Designing a minibinder against a toxin-antitoxin translational repressor

The target is the cytotoxic translational repressor of a toxin-antitoxin stability system.

Target sequence: MNHPHHPHHPYELRISKPVAESIRDLPAAARDELRAALMRAQADPLSWPQADRYDLDDTVRVVTTRTLVVHYALVPTSPHLWVFAITVL

Starting binder: NAIEDVYAYLKKKYGDKFPIIKEAIEKVFKKSTAKEAETAEGVKKIIKKVLKEIDKRGVKLSEKQKNELKVWIDALIGEYFPSYYSSEELNNQ

Computed backbone of the complex, before any changes:
Amino acid sequence: MNHPHHPHHPYELRISKPVAESIRDLPAAARDELRAALMRAQADPLSWPQADRYDLDDTVRVVTTRTLVVHYALVPTSPHLWVFAITVL
Amino acid sequence: NAIEDVYAYLKKKYGDKFPIIKEAIEKVFKKSTAKEAETAEGVKKIIKKVLKEIDKRGVKLSEKQKNELKVWIDALIGEYFPSYYSSEELNNQ
């Protein structure tokens, strides 16, 4: 009996040190919104738009919240999302 | 593993330049310490050293290529030392 092809487990989030320092300084509401948005990315990494700025094929996505723009890259065999840029709007 | 993923991507993207880029990354990482990689400033300095080493070895990268490569060098730093935060650390700490 053939099993259907299952997606991988949700991607682990890994956050670069520069971005982690910026996240610590956010108001709690902004951090809560970011956490929810990144949980969506973990469940469905392609649900966020592709980022034109980095031109890294399909691997770089942009997360937008009310107050933030955040970029992550997919690292598929780990698997994890590498969160490497944050801009406070 | 994650290092192999990044190297496979770099090989595809940079072709003949990849062996030189890989050697530059590994040279700089061997000279760097986990303590340097613990801070954002340290990570940024390591990335700059890698880009300087690549240039020293005769590989010329456009600014766009440098910006793209910085992403993958950052990811390699995260895996090699290691140096990153988990999703739990988004909560409060």
């Amino acid at each position: 009996m053939n099993h259907p092809h299952h997606p991988h487990h949700p991607y682990e989030l890994r956050i670069s040190k520069p971005v982690a320092e910026s996240i610590r300084d956010l108001p709690a509401a902004a951090r809560d919104e970011l956490r929810a948005a990144l949980m969506r990315a973990q469940a469905d990494p392609l649900s966020w738009p592709q980022a034109d700025r980095y031109d890294l094929d399909d691997t770089v996505r942009v997360v937008t919240t009310r107050t933030l723009v955040v970029h992550y890259a997919l690292v598929p065999t780990s698997p994890h999302l590498w969160v490497f840029a944050i801009t406070v709007l | 593993n994650a290092i192999e993923d990044v190297y496979a991507y770099l090989k595809k993207k940079y072709g003949d330049k990849f062996p030189i880029i890989k050697e530059a990354i590994e040279k700089v990482f061997k000279k760097s310490t986990a303590k340097e990689a613990e801070t954002a400033e340290g990570v940024k300095k390591i990335i700059k050293k890698v880009l300087k080493e690549i240039d020293k070895r005769g590989v010329k990268l456009s600014e766009k290529q440098k910006n793209e490569l910085k992403v993958w060098i950052d990811a390699l730093i995260g895996e090699y030392f290691p140096s990153y935060y988990s999703s739990e650390e988004l909560n409060n700490q």

Every structure and outcome described here comes from computational prediction, and none has been measured.

1. Problem: How does the starting binder fare with A to I at position 75, S to L at position 87 and L to I at position 90? Solution: This design is superior by the score and becomes the incumbent, on which further edits are made. In helix 5, binder I75 keeps target W82 and adds target V75. In helix 6, binder L87 trades target L13 for L38, while binder I90 adds target A20 to I15 and I23. Fuller hydrophobic packing may outweigh the contacts lost with target P76 and T77, but no single edit can be credited.

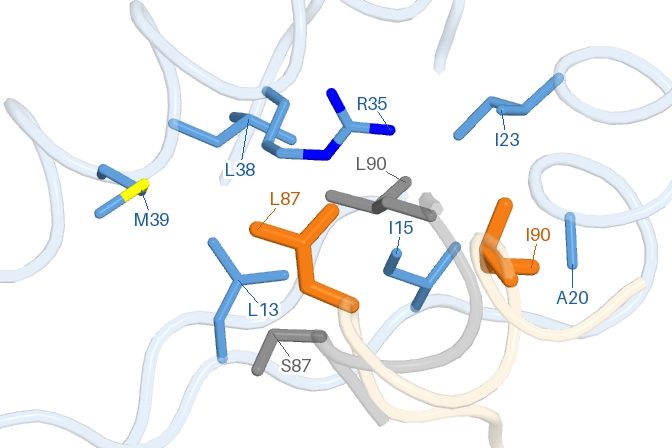
S to L at position 87 and L to I at position 90, with old side chains gray, new ones orange and target residues, including L13, A20, I23 and L38, blue. Here and below, any dashes link polar atoms that lie close in one sampled model; the text counts only contacts that most of the models share.

2. Problem: What follows from V to L at position 43 and Y to E at position 84? Solution: The design is far inferior by the score, and the binder cannot be placed reliably. In the incumbent, V43 rests against target K17 and P18, and binder Y84 against target R14 and W82. Losing the aromatic ring or crowding the valine's site could each be responsible.

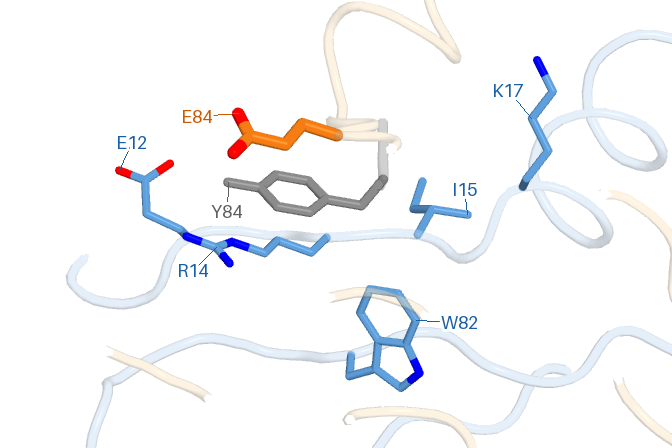
Y to E at position 84, beside target R14 and W82.

3. Problem: Does N to S at position 1 make a difference? Solution: The score is about level, so the incumbent stays. Binder N1 has no lasting contact here, and the shorter serine only grazes target T77. Binder K64 loses its salt bridge to target D55 with no evident net cost.

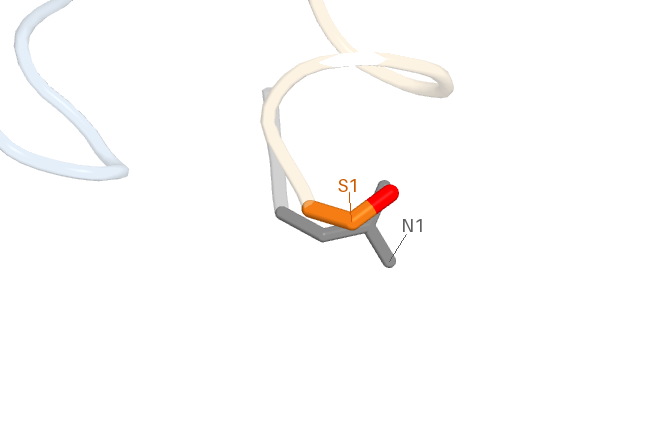
N to S at position 1, with no target residue near enough to draw.

4. Problem: What about D to E at position 5, V to I at position 43 and S to G at position 83? Solution: By the score, this design is far inferior. Binder E5 gains a hydrogen bond to target T77, and position 83 stays marginal, but binder I43 keeps only target P18, losing K17. Nearby binder E38, A40 and K44 also shed contacts, suggesting that the larger side chain unsettles this patch. Glycine may also loosen its loop.

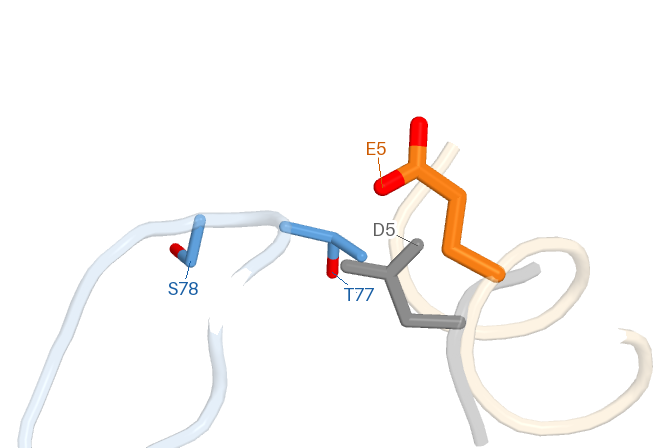
D to E at position 5, near target T77 and S78.

5. Problem: How does W to L at position 72 compare? Solution: It is superior by the score and is carried forward. The bulky tryptophan in helix 5 only skims target L56 and T59, whereas leucine settles against L56, probably because it fits that hydrophobic spot more readily. Binder N1 and D5 also recover contacts along target V75, P76 and T77.

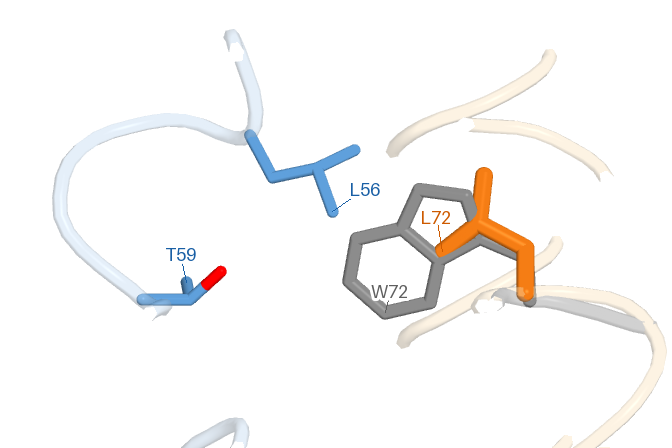
W to L at position 72, with target L56 and T59.

6. Problem: What comes of K to R at position 12 with L to S at position 87? Solution: The pair is inferior by the score. Either basic residue forms a salt bridge with target D57. Binder S87 leaves target R35 and L38 for contact and a backbone hydrogen bond with L13. The lost leucine packing is the likelier cause, although this design does not separate the edits.

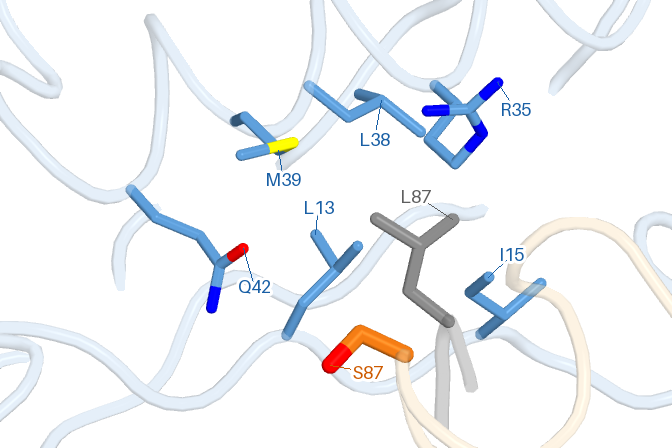
L to S at position 87, among target L13, R35 and L38.

7. Problem: What does L to S at position 87 do alone? Solution: This design is also inferior by the score. Serine again pairs its backbone with target L13 and gives up target R35 and L38. With the edit isolated, it appears that the hydrogen bond cannot replace a larger nonpolar side chain lying against the target helix.

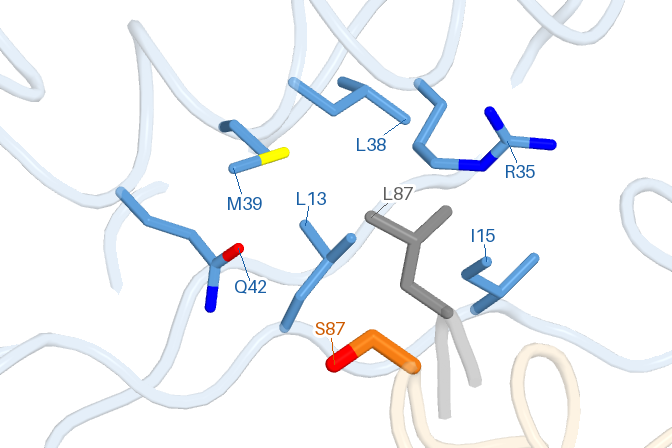
L to S at position 87, with target L13, R35, L38 and M39.

8. Problem: Where do D to S at position 5 and I to V at position 75 lead? Solution: They give a design inferior by the score. Binder S5 preserves the hydrogen bonds to target T77 but no longer lies against the V75 to T77 stretch. The new valine touches target W82 but loses target V75. Both side chains shrink, plausibly leaving this surface less well covered.

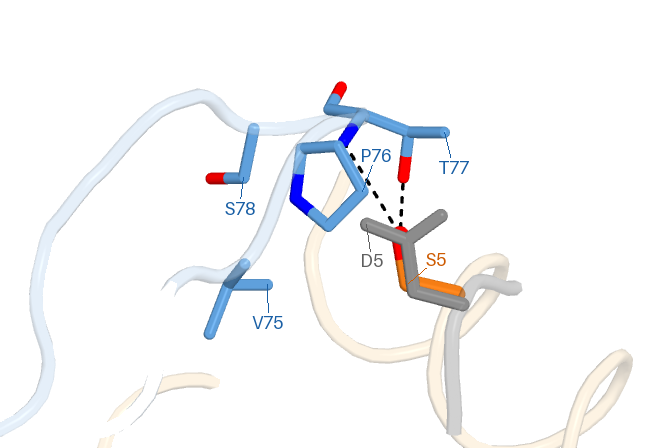
D to S at position 5, beside target V75, P76 and T77.

9. Problem: How does helix 5 take N to D at position 67, E to R at position 68 and D to K at position 74? Solution: The result is far inferior by the score. Binder D67 has no stable partner. Binder R68 only brushes target D55, surrendering glutamate's packing along Y54 to L56 and its hydrogen bond to the D55 backbone. Binder K74 leaves target W82 for F84. Any relief of charge repulsion at target D55 seems outweighed by these losses.

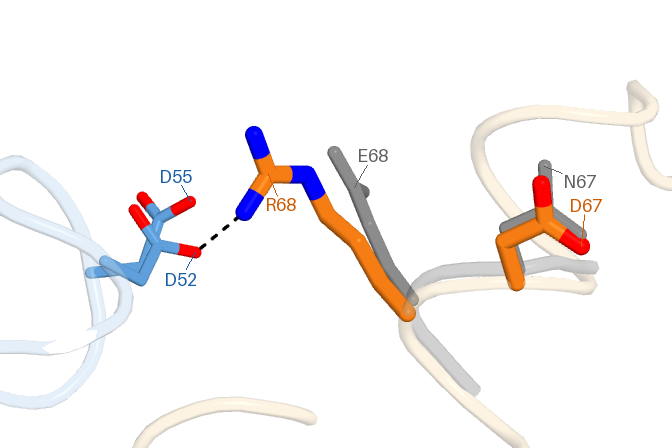
E to R at position 68 and N to D at position 67, near target D52 and D55, with the old binder overlaid on the new pose.

10. Problem: What happens when N to S at position 1 accompanies K to R at position 12? Solution: The design is superior by the score, and both edits enter the incumbent. Position 1 keeps its backbone hydrogen bond to target T77, and position 12 its salt bridge to target D57, so their own contacts do not explain the gain. A new bridge from binder K13 to target D57 may contribute.

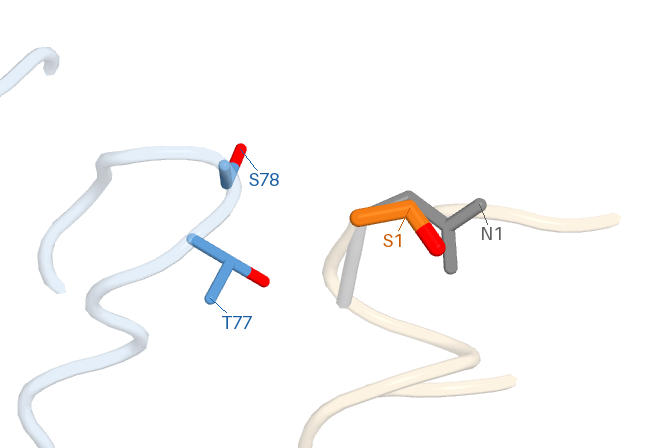
N to S at position 1, next to target T77 and S78.

11. Problem: What is the effect of F to L at position 29 and E to D at position 38? Solution: The score is essentially unchanged, and the incumbent stands. Position 29 makes no sustained target contact either way. Binder D38 turns a glancing touch on target K17 into a salt bridge, but binder Y9 and K13 lose links to target D55 and D57, respectively. Gains and losses may cancel.

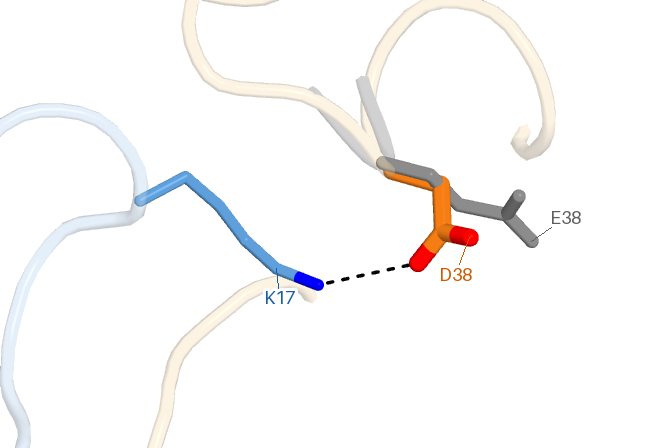
E to D at position 38, with target K17.

12. Problem: How does D to K at position 74 fare by itself? Solution: It is far inferior by the score, and no dependable complex is predicted. Binder D74 both touches and hydrogen bonds to target W82. A short carboxylate can accept a bond from the indole NH, which a long, positive lysine cannot, and this may explain the drop.

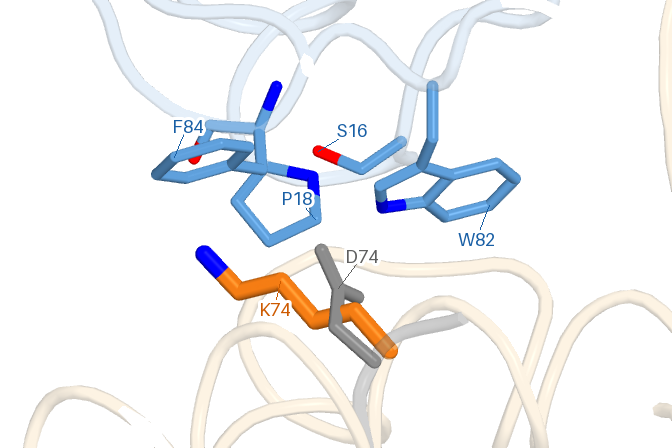
D to K at position 74, overlaid on the earlier pose near target W82 and F84.

13. Problem: What results from Y to R at position 85 with L to S at position 87? Solution: The score marks this design as far inferior. Binder Y85 pairs its backbone with target I15 and lies against K17 and A20. Arginine instead sits on target W82, close to the like charge of R14, while binder S87 has no lasting contact. The loop seems to shift, and since the serine edit alone costs less on an earlier incumbent, losing tyrosine probably adds harm.

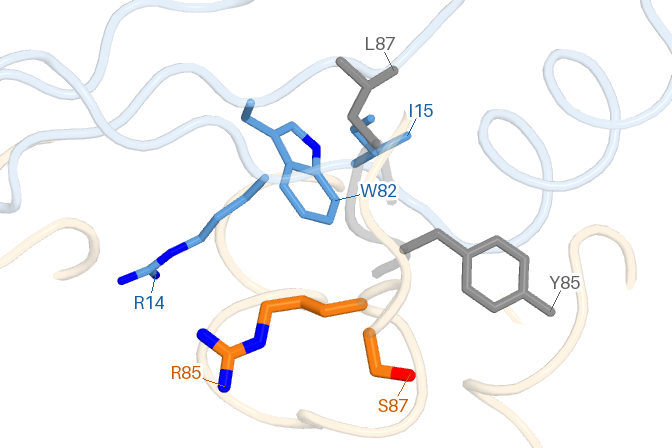
Y to R at position 85 and L to S at position 87, near target R14, I15 and W82, with the old binder overlaid on the new pose.

14. Problem: What about D to M at position 5, S to I at position 86 and L to I at position 87? Solution: Together they are far inferior by the score. Binder M5 retains target V75 and P76 but loses the hydrogen bonds to T77. Binder I86 meets the charged target E12, and binder I87 keeps target L38 while exchanging R35 for L13. Nonpolar groups may be poorly matched to these polar neighbours, though the blame cannot be divided.

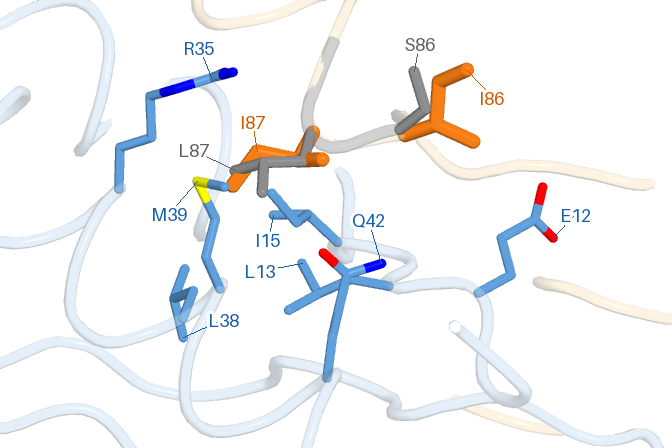
L to I at position 87 and S to I at position 86, among target E12, L13, R35 and L38.

15. Problem: How do S to G at position 83 and L to S at position 87 combine? Solution: Their design is far inferior by the score. Binder G83 gains a backbone hydrogen bond to target K17, but binder S87 again abandons target R35 and L38 for L13. The drop exceeds that seen earlier for the edit at position 87 alone, perhaps because glycine makes the loop too flexible.

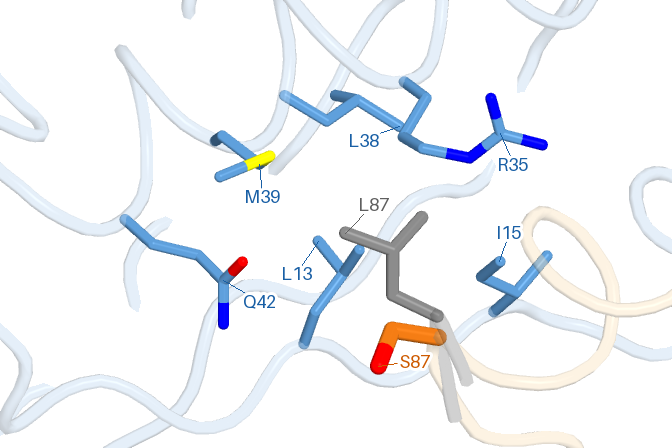
L to S at position 87, near target L13, I15, R35 and L38.

16. Problem: Does K to E at position 70 matter? Solution: The design is inferior by the score. Neither side chain holds a target contact, so contacts offer no explanation. One possibility is repulsion within helix 5, where binder E68 and D74 are already acidic.

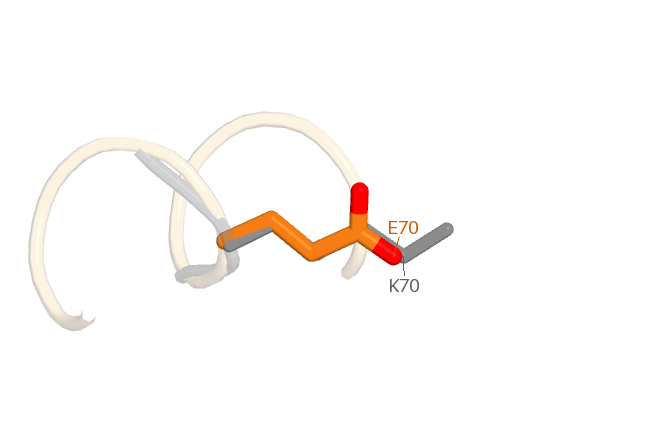
K to E at position 70, with no target residue in drawing range.

17. Problem: What do A to Q at position 40, D to E at position 74 and I to Q at position 90 produce? Solution: The design is far inferior by the score, and its placement is uncertain. In the incumbent, A40 fits against target P18 and E21, binder D74 bonds to target W82, and binder I90 covers target A20 and I23. Extra length at the first two sites or polarity at the third could each disrupt the fit.

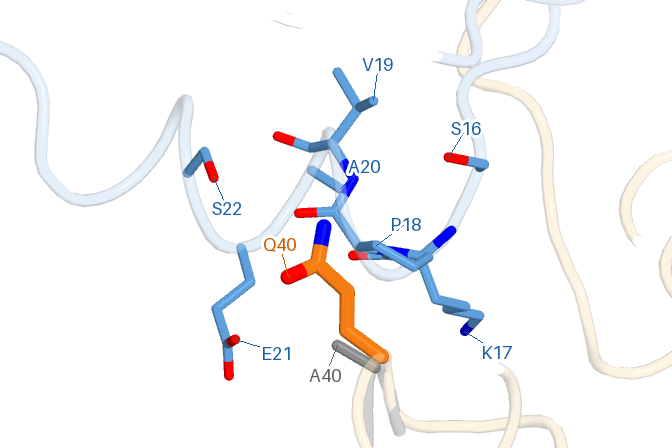
A to Q at position 40, overlaid on the earlier pose beside target P18 and E21.

18. Problem: How does A to S at position 8 fare alongside E to D at position 38? Solution: Superior by the score, this design becomes the incumbent. Position 8 has no steady partner on the target before or after. Binder D38 engages target K17 through both a salt bridge and a backbone hydrogen bond. That may help, but the same edit brings no net gain in design 11, so it cannot take sole credit.

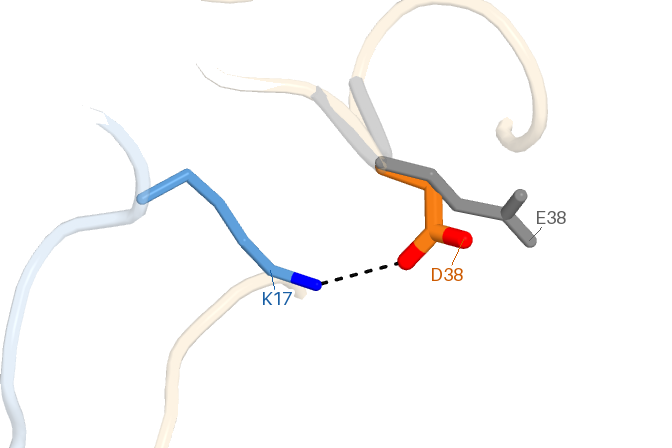
E to D at position 38, beside target K17.

Design 18 is the best overall, far superior to the start by the score, with a confidently predicted interface. It carries S1, S8, R12, D38, L72, I75, L87 and I90.

Final binder: SAIEDVYSYLKRKYGDKFPIIKEAIEKVFKKSTAKEADTAEGVKKIIKKVLKEIDKRGVKLSEKQKNELKVLIDILIGEYFPSYYSLEEINNQ

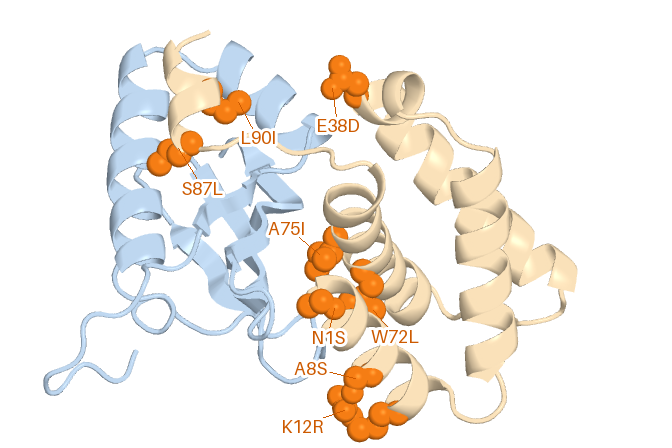
The whole final complex, with the target pale blue, the binder pale orange and side chains that differ from the start as orange spheres.

The predictions favor a binder whose helix 5 presents aliphatic side chains: V71 and L72 around target L56, and binder I75 against target V75 and W82. Beside them, binder D74 supplies a hydrogen bond to target W82, and binder E79 bridges to target R14. Further along, the favored binder keeps aromatic Y84 and Y85, with leucine at position 87 against target R35 and L38, and isoleucine at position 90 against target A20 and I23.

Around this core, they favor aspartate at position 5 for target T77, basic residues at positions 12 and 13 for target D57 and D55, and compact A40 and V43 against target P18. Aspartate at position 38 suits target K17, though its separate benefit is unproven.

The clearest things to avoid, each tested alone, are lysine at position 74, serine at position 87 and glutamate at position 70. Combined edits also argue, less firmly, against replacing the tyrosines at positions 84 and 85, enlarging positions 40 and 43, or putting glycine at position 83.